Changing a minibinder against gastrotropin

The surface of gastrotropin covered by this 69-residue minibinder took in a pair of helices, the turn between them, and several strands and loops. Much of it was hydrophobic, with polar side chains and backbone groups available for hydrogen bonds. All structures and outcomes described here were computed, and none was measured in an experiment.

Target sequence: MAFTGKYEIESEKNYDEFMKRLALPSDAIDKARNLKIISEVKQDGQNFTWSQQYPGGHSITNTFTIGKECDIETIGGKKFKATVQMEGGKVVVNSPNYHHTAEIVDGKLVEVSTVGGVTYERVSKKLA

Starting binder: LSEYYQVRFFYLGELLLVFYMFNGKDMAAVVRLFNEQIEEVRREGAEDADEAIEVLRRMRENFKRRYGQ

Here is the predicted structure of the unmutated complex.
Amino acid sequence: MAFTGKYEIESEKNYDEFMKRLALPSDAIDKARNLKIISEVKQDGQNFTWSQQYPGGHSITNTFTIGKECDIETIGGKKFKATVQMEGGKVVVNSPNYHHTAEIVDGKLVEVSTVGGVTYERVSKKLA
Amino acid sequence: LSEYYQVRFFYLGELLLVFYMFNGKDMAAVVRLFNEQIEEVRREGAEDADEAIEVLRRMRENFKRRYGQ
């Protein structure tokens, strides 16, 4: 399906401003700048398996179904509830204070997050 | 817990794992950064601050357990 693939981050926009808006620690912001996170996505209709691979062989895998409330696991083991929608070819999470989209643009995975009026973008190239 | 804190803590976990791996696997430094986040949330004084602090405490302990080997 359209999102199925393996992707590696190649660029980011507003990384510093976004992370600072979230009051995240500056040392960690500096260490994580330009990190090569690999995302592996499997789409089967409305069902997604989305894995993010981090340094040292650590990964987080989440499954979700479009339109259905799911638990999303994060680093540190905390799970958050989210309902993911599909809108115009975009995977969308939308709430009063947070907006996130993922879409395929020219074969690249483009993820956009907005909190408090600050918008962060990740672009990931598809790996062969 | 507000969406603000959920998003903040999602990225916090990501950044702290990367920090841990590229800062010599220094767990004491990660714990210190978690504790600083707890104090910052307390100073901010949001309506859901107590819940957010409890989430941070659980994340800190889970991080230690999962990656501190």

The binder's first helix made most of the contacts. Its Tyr11 lay against target Phe18, Met19 and Leu22, its Leu15 nestled against the target's helices, and its Glu14 formed a salt bridge with target Arg122. Its second helix met the turn around target Pro25, and its third met the loop around target Gly76. Each variant was built on the best design so far, the incumbent, and compared with it.

After Tyr4Met and Gly13Met, both in the first helix, the binder was predicted to bind more loosely. Tyr4 had rested on target Leu22 and Val115, whereas Met4 kept Val115 and traded Leu22 for Asn97. Gly13 had only grazed target Ile75, while Met13 reached target Gly76, which lost its packing with binder Asn62. Either the missing ring or the added bulk could have been responsible, and neither change was kept.

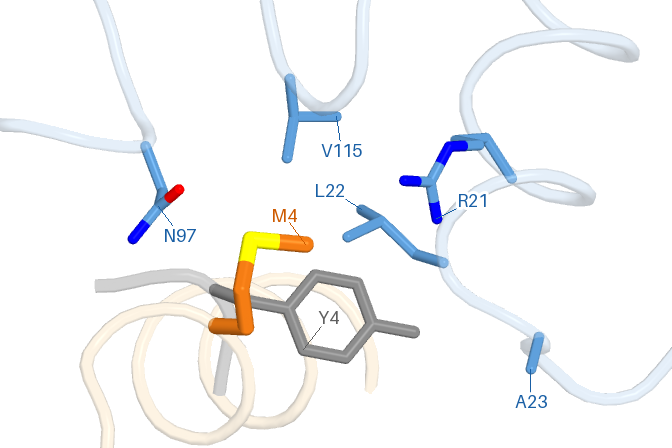
Tyr4Met near target Leu22, Asn97 and Val115, with the old side chain in gray, the new one in orange and target residues in blue. The close-ups each come from a single predicted structure, whose polar contacts are dashed; the text follows the consensus of the predictions, so the two can differ.

According to the structural model, Arg8Gly with Val18Glu greatly decreased binding. Arg8 had packed against target Leu22 and hydrogen-bonded to its backbone, and Val18 had touched target Ala32 and Leu35. The variant could not be placed reliably, so its contacts were unknown. Glycine tends to destabilize helices and glutamate suits hydrophobic surroundings poorly, which made both changes suspects.

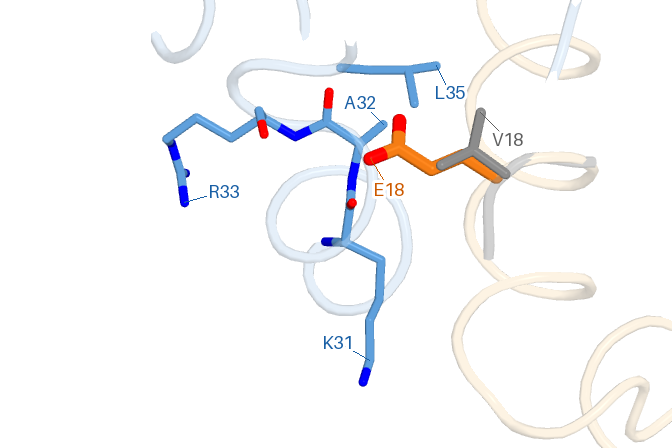
Val18Glu near target Ala32 and Leu35, with the variant laid onto the earlier design's pose.

Carrying Arg8Lys alone, the binder was severely impaired in predicted binding relative to the incumbent. It adopted a different pose, with Lys8 against target Tyr54 and Ile75 instead of Leu22. A positive charge was apparently not enough here, perhaps because arginine's longer side chain and broad, hydrogen-bonding tip fitted the target backbone better.

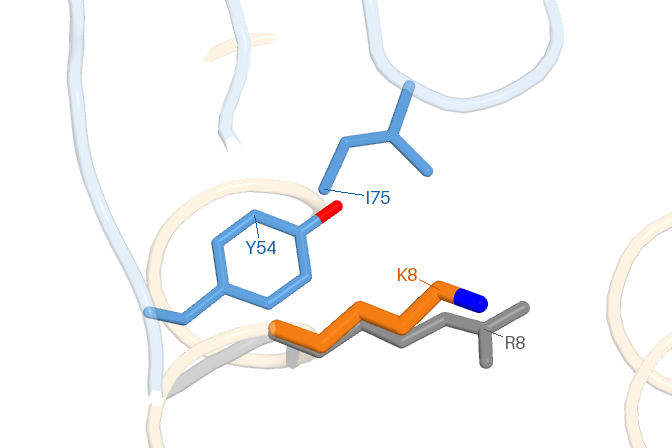
Arg8Lys with target Tyr54 and Ile75, the old binder laid onto the new pose.

The Leu15Met variant came out as likely looser than the incumbent in the model. From the middle of the first helix, both side chains touched target Met19, Leu24, Ala28 and Ile29, so the contacts did not explain the loss. Branched leucine may have filled this hydrophobic patch better than flexible methionine.

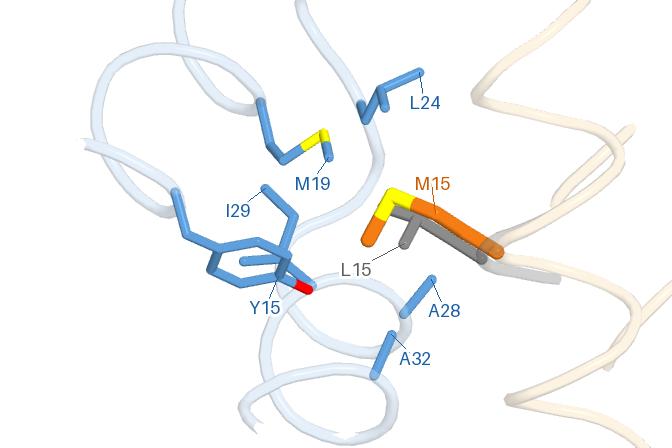
Leu15Met among target Met19, Leu24, Ala28 and Ile29.

All told, the variant combining Arg8Lys and Leu33Glu was expected to bind more weakly. This time Lys8 kept arginine's contacts with target Leu22, and binder Tyr4 gained a hydrogen bond to that residue's backbone, so lysine did not always displace the binder. In the second helix, Glu33 still touched target Pro25, as leucine had, but brought a negative charge close to target Asp27. Repulsion was plausible, yet the pair fared less badly than Arg8Lys alone, so the glutamate could not simply be blamed.

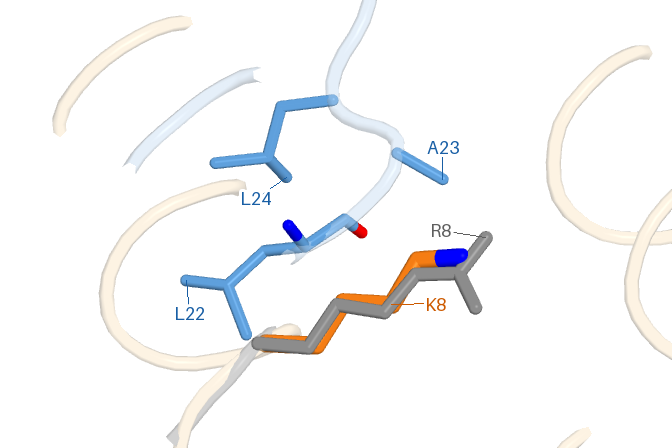
Arg8Lys beside target Leu22, Ala23 and Leu24.

After Leu12Ile and Glu40Phe, the binder was predicted to bind far more loosely. Leu12 had contacted target Leu24 and Pro25, but Ile12 reached only Leu24. Position 40, in the second helix, merely brushed target Ala23 with either side chain. Isoleucine's branch near the backbone may have spoiled the fit against the turn, although its effect was not separated from that of the phenylalanine.

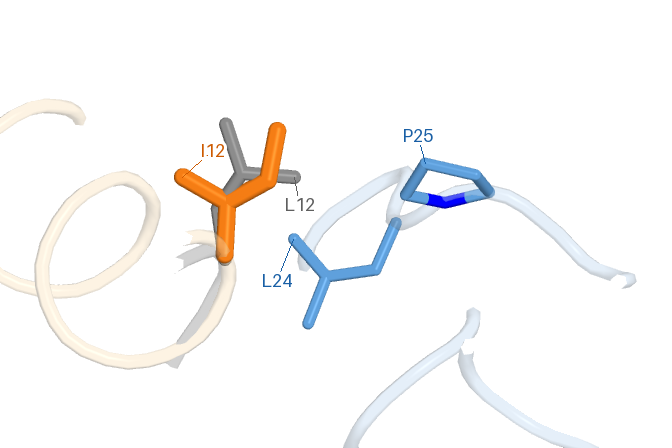
Leu12Ile beside target Leu24 and Pro25.

In the structural model, Arg8Phe sharply decreased binding, and no trustworthy pose emerged. A phenylalanine side chain could offer packing but could not replace arginine's hydrogen bond to the backbone of target Leu22. Together with the lysine variants, this suggested that both the shape and the polar tip of arginine mattered.

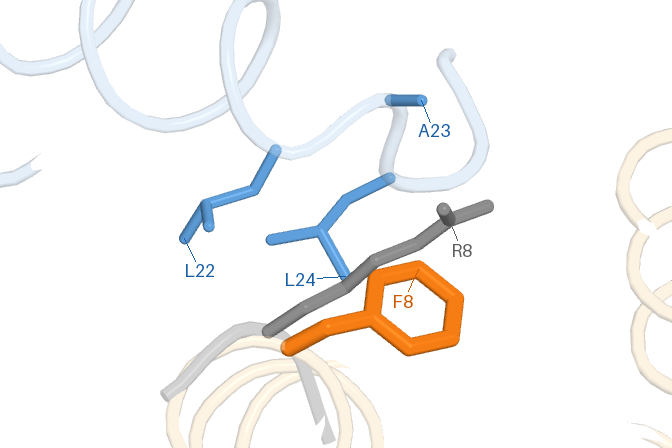
Arg8Phe near target Leu22, Ala23 and Leu24.

With Asn23Trp and Gln37Tyr, the binder's computed binding fell far below the incumbent's. In the loop after the first helix, Trp23 leaned on target Lys31, which asparagine had hardly reached. In the second helix, Tyr37 kept glutamine's contacts with target Ala23 and Pro25, added packing on Ala23 and Leu24, and hydrogen-bonded to the backbone of Leu22. Binder Tyr4, however, lost its contact with target Leu22. The larger rings may have disturbed the fit, but the contacts did not account for so large a loss.

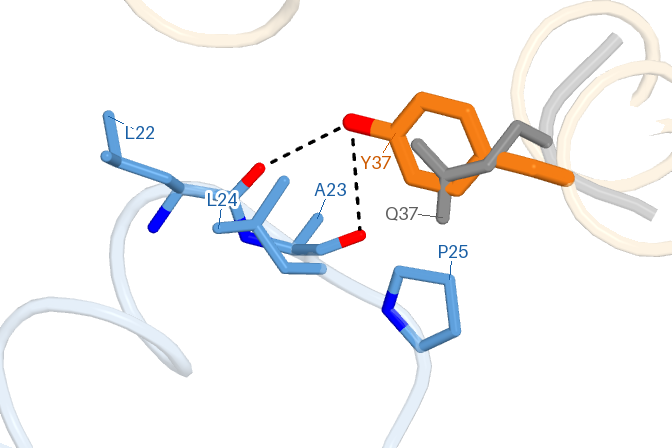
Gln37Tyr beside target Leu22, Ala23, Leu24 and Pro25.

For Asn62Gln, the prediction was tighter binding than the incumbent's. This third-helix residue stayed against target Gly76 but lost its hydrogen bond to that backbone, while binder Gln37 lost contact with target Pro25. Nothing in these contacts explained the gain. The variant replaced the starting design as the incumbent.

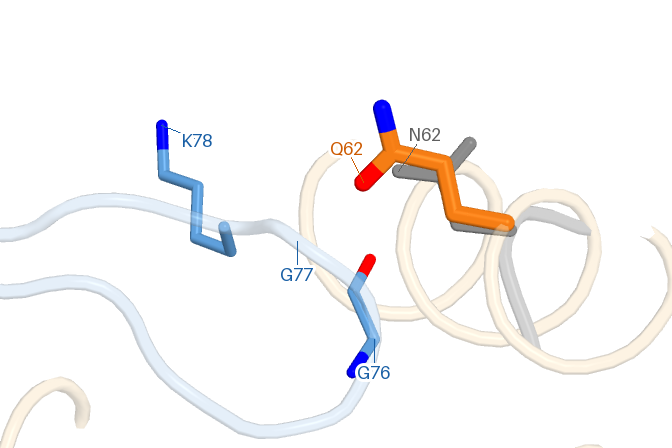
Asn62Gln beside target Gly76, Gly77 and Lys78.

Overall, the Glu3Asp variant was modelled as binding more strongly. Near the start of the first helix, Glu3 had simply rested on target Ser95. Asp3 hydrogen-bonded to target Ser95 and Asn97 and to the backbone of Asn97 and Tyr98, and binder Gln37 regained target Pro25. The charge was the same, so the shorter side chain probably placed its carboxylate better among these polar groups. Asp3 was carried forward with Gln62.

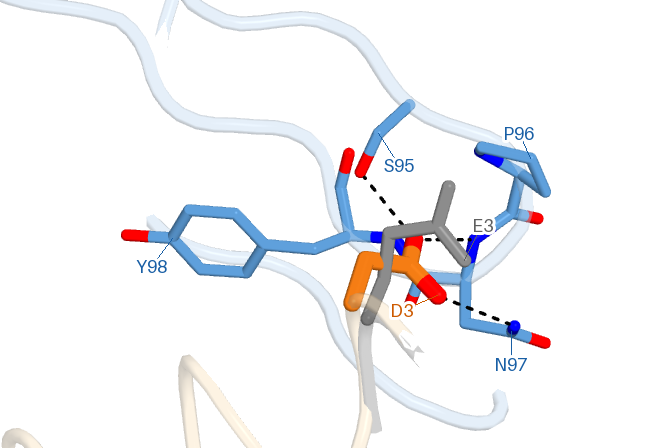
Glu3Asp beside target Ser95, Pro96, Asn97 and Tyr98.

After Phe22Arg and Gln62His, the binder was predicted to bind more tightly. Phe22, at the end of the first helix, had touched target Pro55. Arg22 instead lay along target Lys31 and hydrogen-bonded to the backbone from Lys31 through Asn34. A target helix ends there, and the free carbonyls at such an end generally suit arginine. His62 kept the contact with target Gly76, added Gly77 and bonded to the backbone of Ile75. Some packing shifted elsewhere, including the loss of binder Val7's contact with target Leu22. Both changes joined the incumbent, with the credit undivided.

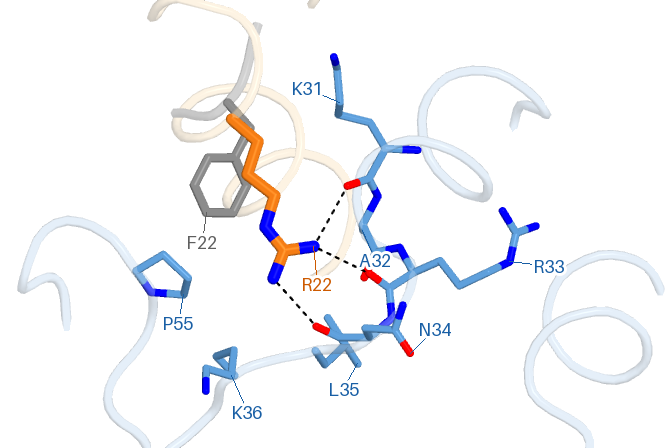
Phe22Arg near target Lys31, Ala32, Arg33, Asn34 and Pro55.

According to the model, His62Asn left binding essentially unaffected. The restored asparagine hydrogen-bonded to the backbone of target Gly76 instead of Ile75 and no longer touched Gly77. Histidine thus seemed dispensable, which pointed indirectly to Arg22 as the source of the preceding gain. The incumbent kept His62.

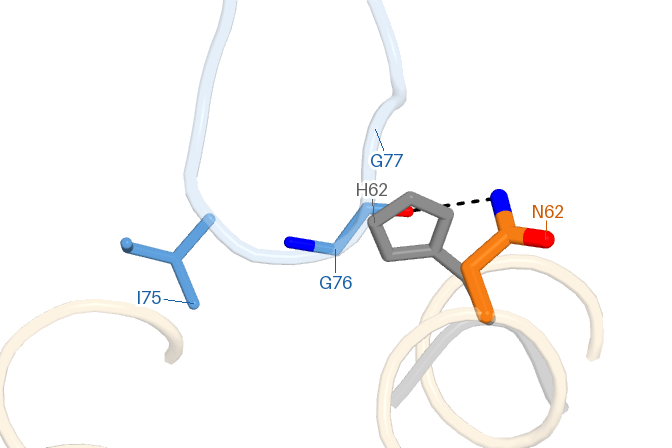
His62Asn beside target Ile75, Gly76 and Gly77.

Carrying Leu15Val and Arg22Glu, the binder was greatly impaired in predicted binding. Its pose changed: position 15 left target Met19, Ala28, Ile29 and Ala32 and only skimmed Thr74 and Phe80, while Glu22 bonded to target Ser95 and Asn97. Valine was probably too short for the hydrophobic patch, and glutamate could not donate arginine's hydrogen bonds. Either change might have dislodged the binder.

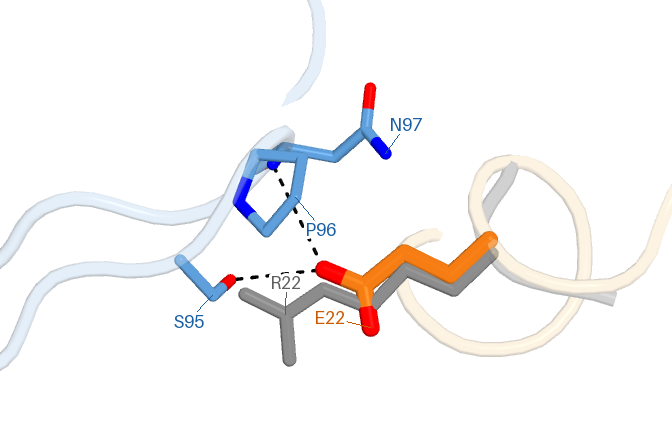
Arg22Glu with target Ser95, Pro96 and Asn97, the old binder laid onto the new pose.

The Gln6Val variant was computed to bind about on par with the incumbent. Both side chains reached from the first helix to target Phe80, and binder Val7 recovered its contact with target Leu22. Touching that ring apparently did not require an amide. Gln6 stayed.

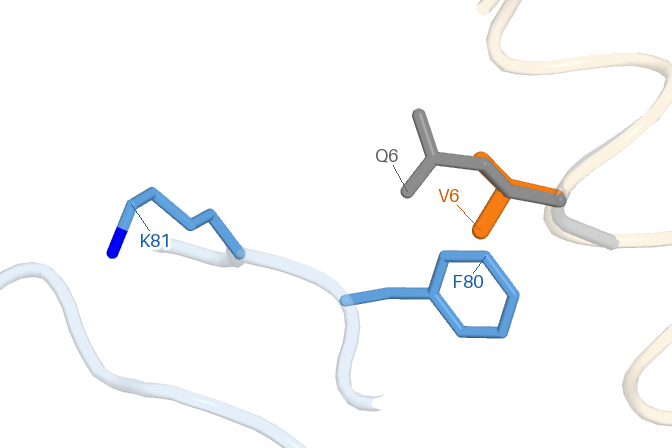
Gln6Val beside target Phe80 and Lys81.

All told, the Tyr67Trp variant was expected to bind much as the incumbent did. Late in the third helix, either ring lay against target His58 and Ile75. Binder Arg66 gained a hydrogen bond to target His58, but neither this nor the larger ring brought a clear benefit, and Tyr67 remained.

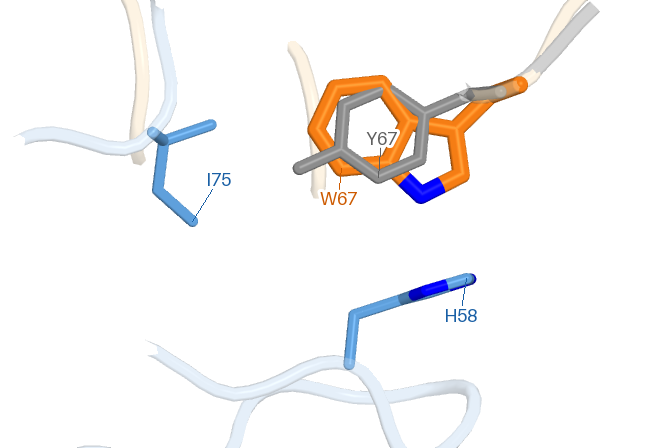
Tyr67Trp beside target His58 and Ile75.

After Phe10Thr and Gln37Met, the binder was predicted to bind about as before. Thr10 touched target Thr74, as phenylalanine had. Met37 gave up the hydrogen bond to the backbone of target Ala23 and packed against Leu24 as well as Pro25. Elsewhere the binder gained contacts with target Lys78 and lost some with Val115, Phe80 and Ile75. Gains and losses may have cancelled, and neither change was adopted.

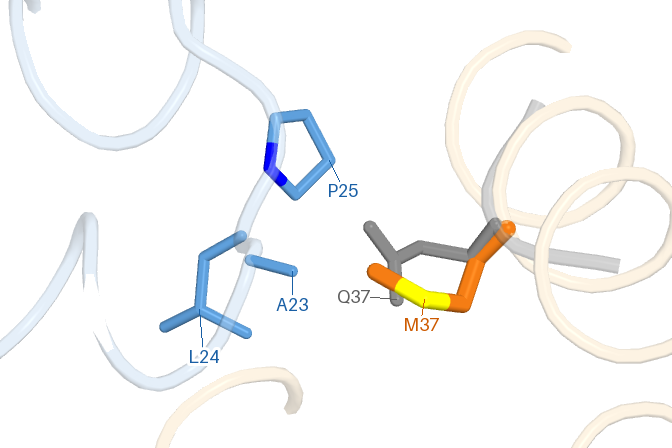
Gln37Met beside target Ala23, Leu24 and Pro25.

The best design overall carried Glu3Asp, Phe22Arg and Asn62His relative to the start. Its predicted binding was far better than the starting binder's, and its interface was modelled with confidence.

Final binder: LSDYYQVRFFYLGELLLVFYMRNGKDMAAVVRLFNEQIEEVRREGAEDADEAIEVLRRMREHFKRRYGQ

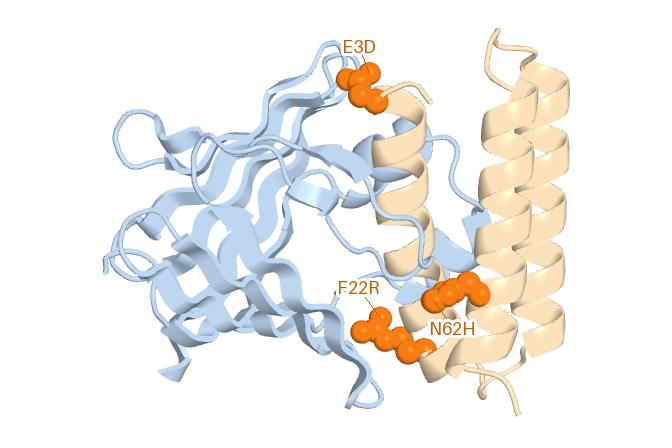
The whole final complex, with the target in pale blue, the binder in pale orange and the side chains that differ from the start as orange spheres.

Against gastrotropin, the predictions favored a helix with a largely hydrophobic middle and well-placed hydrogen bonds toward its ends. On the binder, that meant a short acidic side chain at position 3 for target Ser95 and Asn97, arginine at 8 for the backbone of target Leu22, and probably arginine at 22 for the target backbone from Lys31 to Asn34. Between them, leucine was preferred at 15 and possibly at 12. Binder Tyr11 and Glu14 also made central contacts, though neither was varied.

Binder positions 6 and 67 tolerated the alternatives tried, as did 10 and 37 when changed together. At 62, glutamine beat asparagine in one background and histidine matched asparagine in another. The predictions argued against replacing Arg8 or Leu15 and, less certainly because the changes came in pairs, against glutamate at 18 or 22, methionine at 4 and 13, and large rings at 23, 37 and 40. They tended to favor a side chain whose length and shape suited its site, and extra contacts alone were no guarantee of improvement.